Designing a minibinder for a streptococcal DUF7832 protein

How does a small helical protein grip a surface where oily and charged groups lie side by side? Our target, a DUF7832 domain-containing protein from Streptococcus, offers leucine, methionine and tyrosine among acids and bases. A binder must cover the nonpolar parts without stranding polar groups away from water.

The target sequence: MLQTNKRAAFHLSIFVAWLAKHDFLNPQSDGFNLKGIQKLKNETITGTDYLFKHLDKKLYSTDISDILLPFISDFYEDFMDFYYTVLVDDVARTEFDWKIYHLVEDDIDEMFSQYQTHIRQ

Our starting binder, 90 residues long: SKLLKEFKEKEKKIVKEFFKKVVKVKSEKEFDKLEKEYSKKLEKLLAEYLKKSKDPEEKELITEIVEFLKALFKSYDNALPLIIDLNKNN

Modelled complex:
């Protein structure tokens, strides 16, 4: 039951790890923890660990840098389509795994790059 | 299995429809209504395929899939403050 909740939140755990690695966590937020961010960058804790320990299981707009918020509005549906289509059988049985993170990181980076190109035009 | 493939295609439609709608909710009430509606769709699908299946391992697998997907729908509660803020401030 508790383990199912952590597995079910795995999509958000990936996103939290991505935010930390790209320095999009807001330093003014109570959820900002330098030590935790360094551990995420070093991959010695998981995105699930950070979400539950430092974000108290909830992600707020105030936890994220303002410049990213418009990207997230369109991003998350596309990310969940990709995540579910590609990973659902694996993630239904698997907790956060850095190998799975790195499989999806390129697609998140590409979505963000396309957003940056659009906003600069 | 052919039956399992058919089940997975139907669950995929339900799940993708939920993903499109959930990112647009503007309140906790809207989320609760949407989550309950789509969890019921998964339960109805499971009941249908439990009747069709004659393989106990297949029955266990589709039950586990539906229980996980219902938990996945509920997990959007972890991001609900973000989703609501994004839809109010656009």

The binder meets the target through helices 1 and 3. Every structure here is computed, and every statement about binding comes from a predicted rating of the interface, not a measurement. Each round mutates the best design so far and is compared with it, and only improvements carry forward. Mutated positions are always the binder's, and the residues they touch are the target's.

1. We begin with E to Y at position 11, F to I at 68 and D to H at 85. E11 hydrogen-bonds to target Y84, F68 lies against R7, A8 and A92, and D85 hydrogen-bonds to S61. Predicted affinity is lower. Both hydrogen bonds disappear and I68 no longer reaches A8, any of which may contribute.

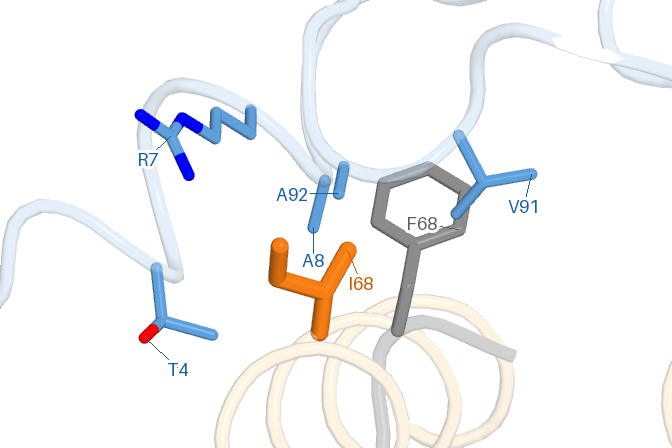
F to I at position 68, old side chain gray and new orange, with target R7, A8 and A92 in blue. Here and below, any dashes link polar atoms that lie close in one sampled model; some don't hold up in repeat predictions, and the text doesn't count them.

2. Next come L to V at position 72 and L to F at 86. L72 grazes target A8, H11 and M80, while L86 rests on target L69 and I72. This variant is predicted to bind far more weakly. No reliable complex emerges, so contacts cannot explain why.

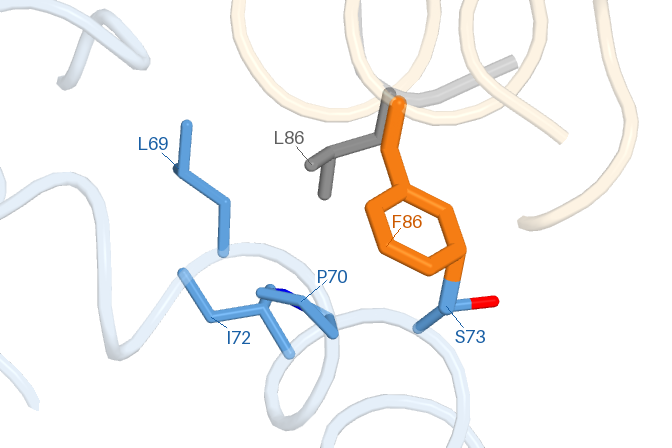
L to F at position 86, beside target L69 and I72.

3. Now we try L to Y at position 86 alone, again replacing the leucine against target L69 and I72. Predicted affinity is much lower. The binder cannot be placed confidently, but this mutation stands alone, suggesting that the patch accommodates a large ring poorly.

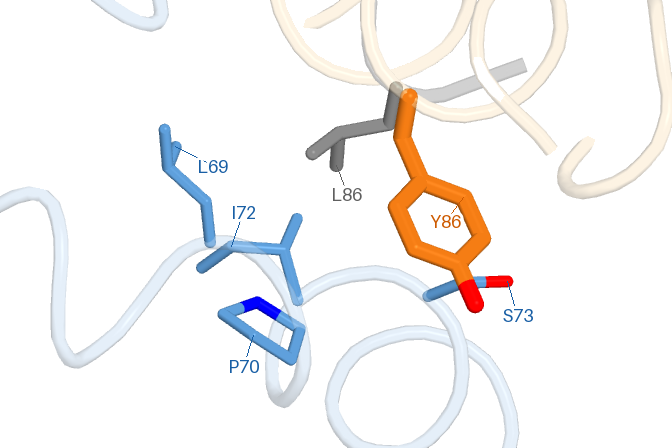
L to Y at position 86, beside target L69 and I72.

4. This round pairs K to H at position 20 with N to T at 90. K20 leans on target E77, while N90, at the binder's tail, has no stable partner. The pair is expected to enhance affinity, and we keep both. H20 adds a hydrogen bond to E77, the likelier cause since T90 remains unengaged, though neither is tested alone.

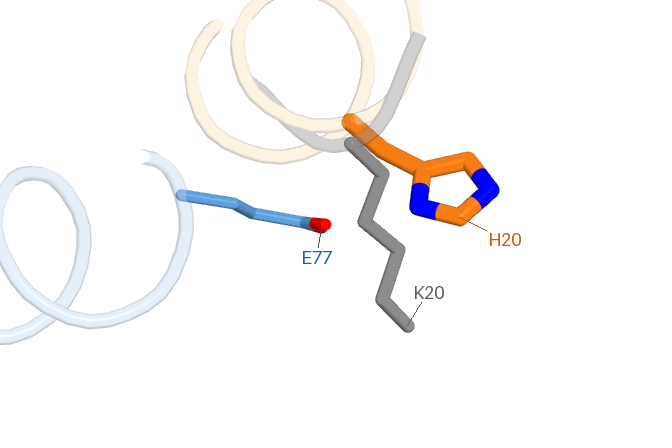
K to H at position 20, with target E77.

5. Consider H to K at position 20 with D to K at 77. H20 bonds to target E77, and D77 holds K58 through a salt bridge and a backbone hydrogen bond. The design is predicted to bind more weakly. K20 only brushes E77, and K77 leaves K58, plausibly because like charges repel.

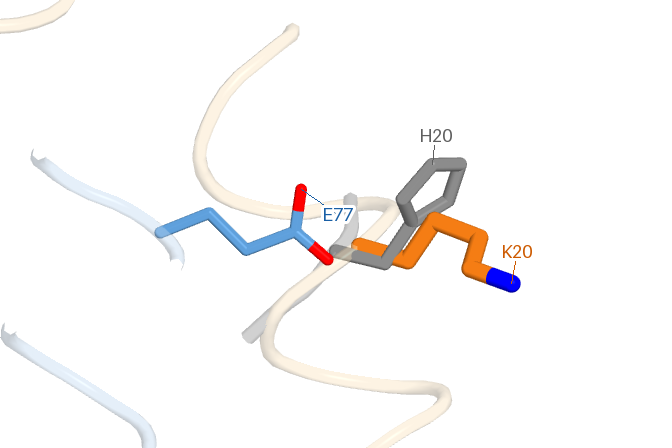
H to K at position 20, with target E77.

6. We change K to H at position 8 and D to Y at 77, residues that form salt bridges with target D89 and K58 respectively. Predicted affinity is lower. H8 hardly reaches D89, and although Y77 hydrogen-bonds to K58, that probably cannot replace the charge pairing.

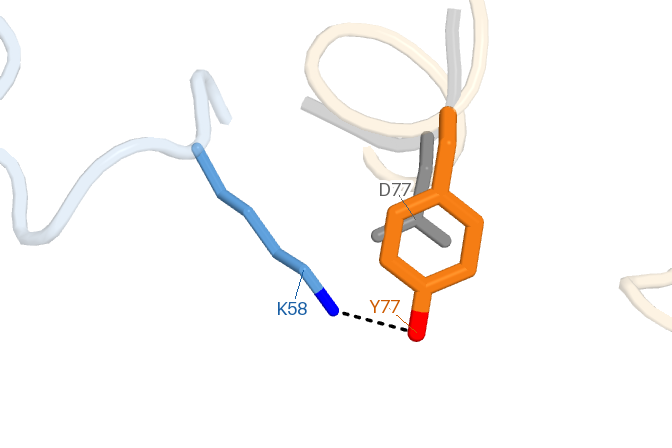
D to Y at position 77, with target K58.

7. Here we have L to Q at position 69, Y to I at 76 and N to H at 78. Binder L69 touches target Y84, binder Y76 covers target H11, Y76 and M80, and N78 bonds to the backbones of K57 and L59. These mutations are expected to reduce affinity sharply. H78 preserves those bonds, but I76 retains only H11 and Q69 drifts from Y84, suggesting lost nonpolar packing.

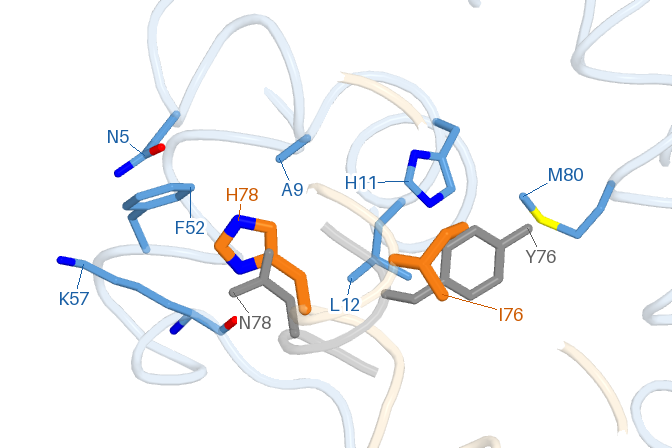
N to H at position 78 and Y to I at 76, with target H11, K57 and M80.

8. Take K to Y at position 8, S to L at 75 and D to Y at 77. K8 and D77 pair with target D89 and K58, while S75 hydrogen-bonds to H11 and the A8 backbone. Predicted affinity is far lower. With no dependable placement, we can only suspect crowding by leucine and lost charge pairs.

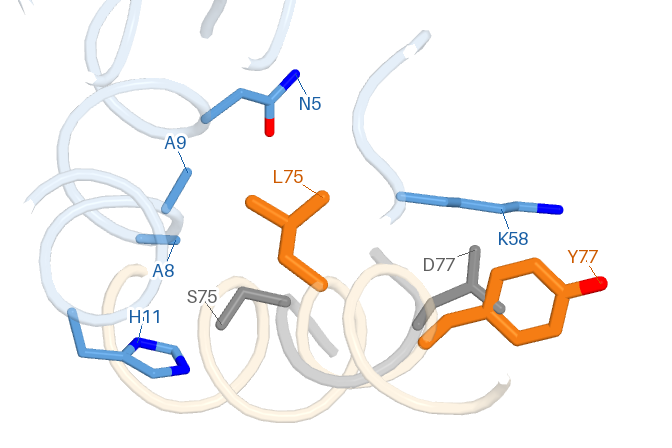
S to L at position 75 and D to Y at 77, with target A8, H11 and K58.

9. Next are E to Y at position 64, Y to W at 76 and D to Y at 85. E64 pairs with target R93, binder Y76 covers target H11, Y76 and M80, and D85 bonds to S61. The variant is predicted to bind much more weakly. W76 keeps the same partners, so the cost may lie in lost polar links, including those to R93, S61 and, elsewhere, E77.

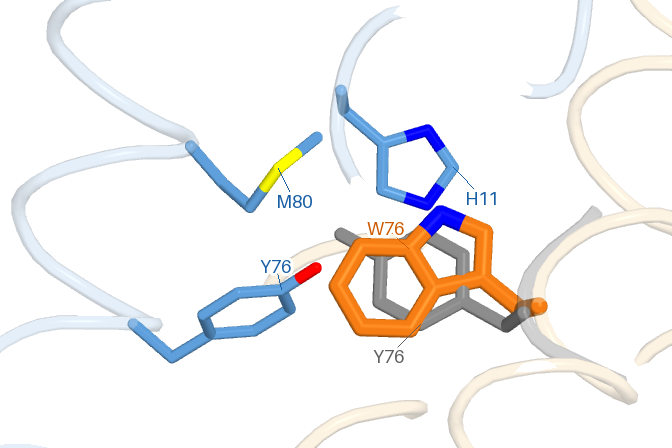
Y to W at position 76, with target H11, Y76 and M80.

10. We try F to N at position 19, D to E at 77 and N to Y at 78. F19 sits on target M80 and Y84, D77 pairs with K58, and N78 bonds to K57 and L59. Predicted affinity is lower. Y78 reaches A9 and F52, and N19 bonds to D81, but losing position 19's Y84 contact and the K58 salt bridge perhaps outweighs this.

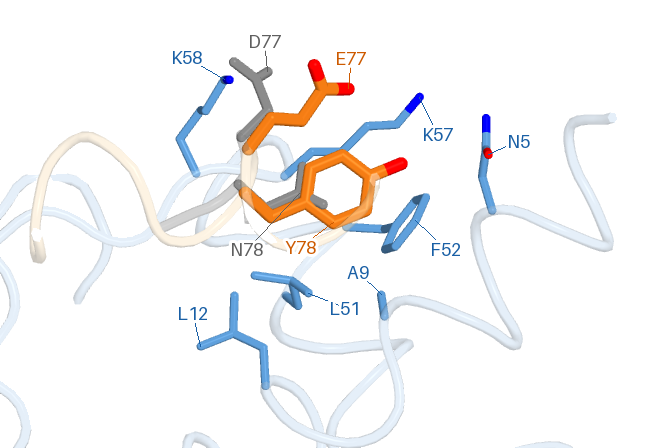
N to Y at position 78 and D to E at 77, with target A9, F52 and K58.

11. Now come H to N at position 20, D to E at 85 and L to A at 86. H20 bonds to target E77, D85 bonds to S61, and L86 covers target L69 and I72. The combination is expected to reduce affinity greatly. No trustworthy complex results, though alanine may be too short for that patch.

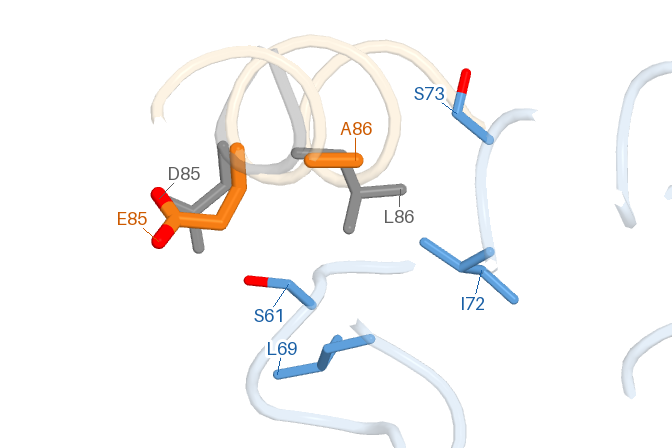
L to A at position 86 and D to E at 85, with target S61, L69 and I72.

12. This round combines K to Y at position 8, H to D at 20 and N to K at 78. The old residues engage, in order, target D89, E77 and the backbones of K57 and L59. Predicted affinity is much lower. The binder's placement is uncertain, but an acid facing E77 could be repelled.

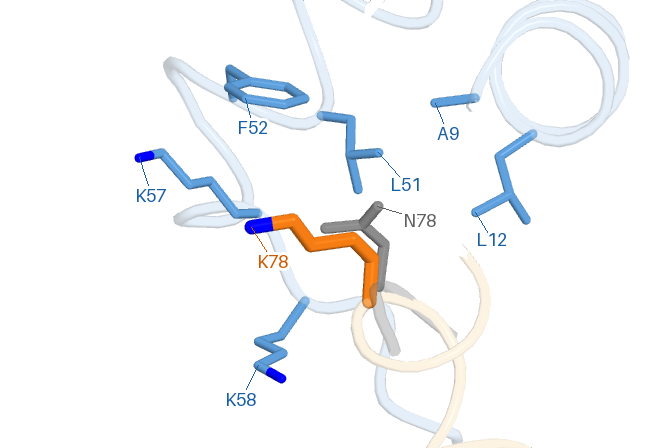
N to K at position 78, laid onto the earlier design's pose, near target L12, F52 and K57.

13. We change F to R at position 19, H to K at 20 and S to Y at 75. F19 covers target M80 and Y84, H20 bonds to E77, and S75 nestles against A8, A9 and H11. The result is predicted to bind far more weakly. Without a credible complex, one guess is that tyrosine overfills serine's space.

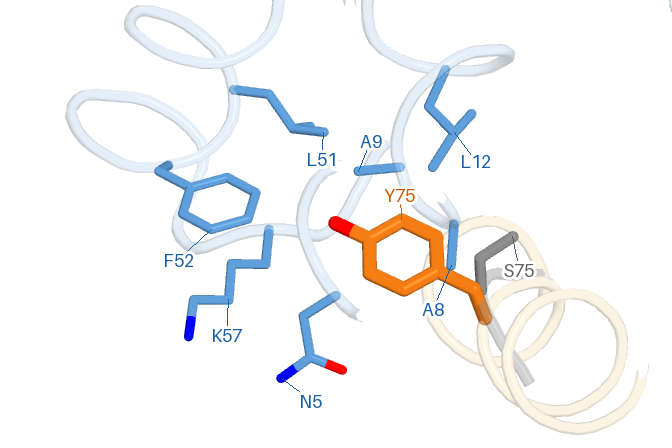
S to Y at position 75, near target A8, A9 and L12.

14. Consider L to Q at position 61, E to D at 64 and L to I at 82. L61 grazes target R93, E64 pairs with it, and L82 lies among L59, Y60, S61 and I64. Predicted affinity is far lower. There are no reliable contacts to read, though isoleucine's branching near the backbone might disturb position 82's backbone bond to L59.

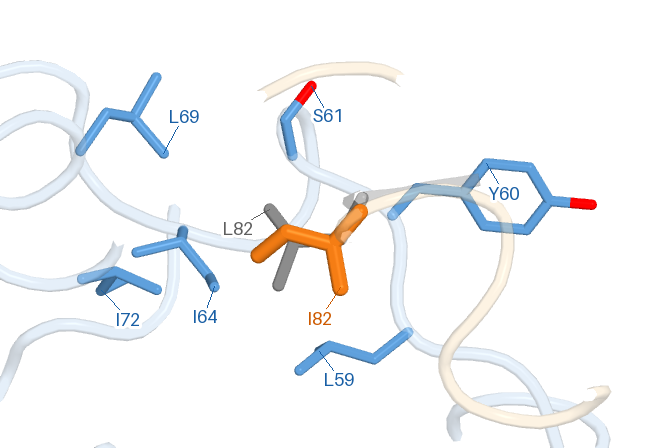
L to I at position 82, among target L59, Y60, S61 and I64.

15. Next we make K to N at position 12, L to Y at 72 and D to S at 85. K12 touches target Y84, L72 touches H11 and M80, and D85 bonds to S61. Together they are expected to reduce affinity substantially. S85 keeps its bond and Y72 meets A8, H11 and Y83, but N12 slips from Y84. Binder S75 also loses its H11 bond, possibly disturbed by the new ring.

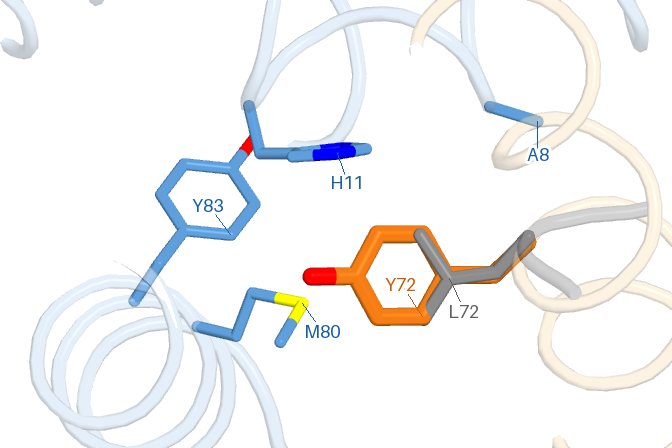
L to Y at position 72, with target A8, H11, M80 and Y83.

16. Here we try A to L at position 79, where alanine touches target L12. The design is predicted to bind more tightly, and the mutation carries forward. Leucine keeps L12 and reaches target L59 and Y76. It probably fills spare hydrophobic space, enough to offset the loss of binder E64's salt bridge to R93.

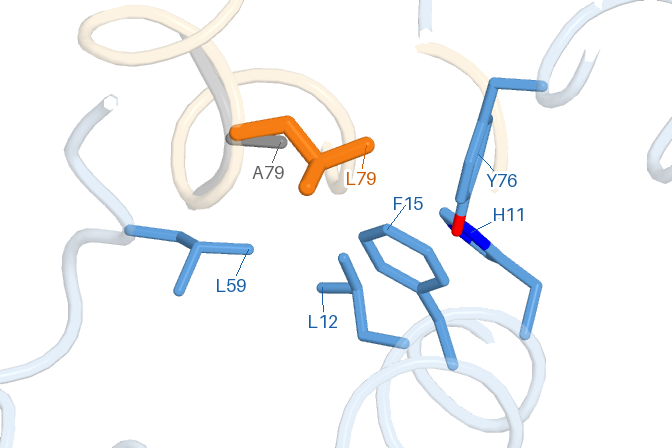
A to L at position 79, with target L12, L59 and Y76.

17. Now take K to R at position 24, Y to F at 76 and N to M at 78. K24 has no lasting partner, binder Y76 covers target H11, Y76 and M80, and N78 meets L12, K57 and L59. Predicted affinity is higher, so all three stay. R24 forms salt bridges with D74 and E77, F76 keeps the ring's partners, and M78 gives up the K57 hydrogen bond while gaining A9 and F52. Charge pairing and added packing may both help, but we cannot separate them.

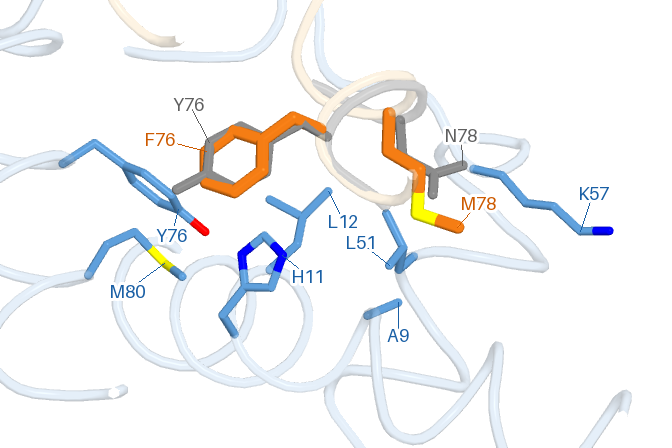
N to M at position 78 and Y to F at 76, with target A9, H11, L12 and M80.

18. We try F to R at position 19, L to Q at 69 and F to V at 76. Binder F19 and L69 share target Y84, F19 also touches M80, and F76 covers target H11, Y76 and M80. This variant is predicted to bind much more weakly. R19 pairs with D81 and Q69 bonds to Y84, yet V76 only grazes target Y76. The new polar links seem a poor exchange for hydrophobic cover.

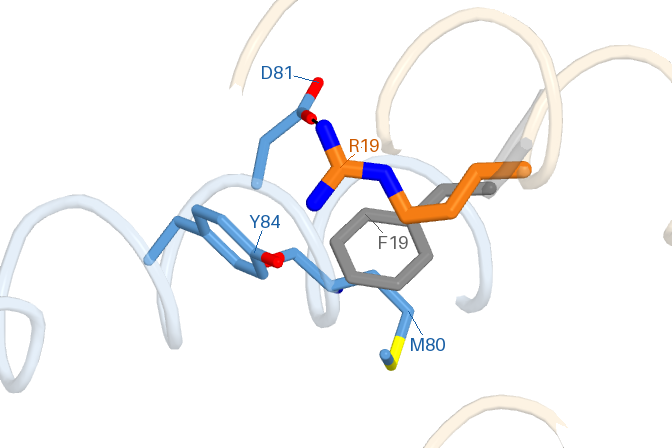
F to R at position 19, with target M80, D81 and Y84.

19. This round pairs H to Y at position 20 with F to D at 76. H20 bonds to target E77, and F76 rests on target H11, Y76 and M80. Predicted affinity is far lower. Y20 scarcely meets E77, and although D76 hydrogen-bonds to target H11 and Y76, burying a charge there is probably costly.

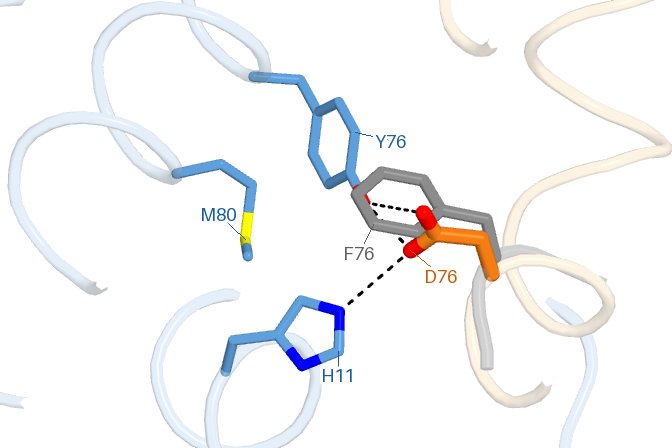
F to D at position 76, with target H11, Y76 and M80.

The best design overall comes from round 17 and is predicted to bind far more tightly than the start. Its new residues are H20, R24, F76, M78, L79 and T90.

Its sequence: SKLLKEFKEKEKKIVKEFFHKVVRVKSEKEFDKLEKEYSKKLEKLLAEYLKKSKDPEEKELITEIVEFLKALFKSFDMLLPLIIDLNKNT

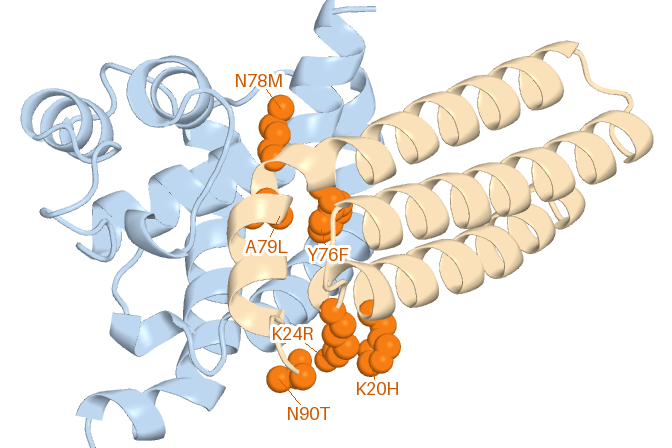
The final complex, target pale blue and binder pale orange, with side chains changed from the start as orange spheres.

So what does this target want? The predictions favor a hydrophobic face on binder helix 3: phenylalanine at 76 against target H11, Y76 and M80, methionine at 78, and leucines at 79, 82 and 86. Only positions 79 and 86 are tested alone, so the other preferences are less certain. Binder F19, F68, L69 and L72 extend the nonpolar cover.

Around that face, the predictions favor matched polar partners: bases at binder 8 and 24 for target D89, D74 and E77, histidine at 20 for E77, aspartates at 77 and 85 for K58 and S61, and a small serine at 75. They argue against bulk at 75, rings or alanine at 86, and giving up the aspartate at 77. At 76, they disfavor short or charged side chains and give no support to the larger tryptophan.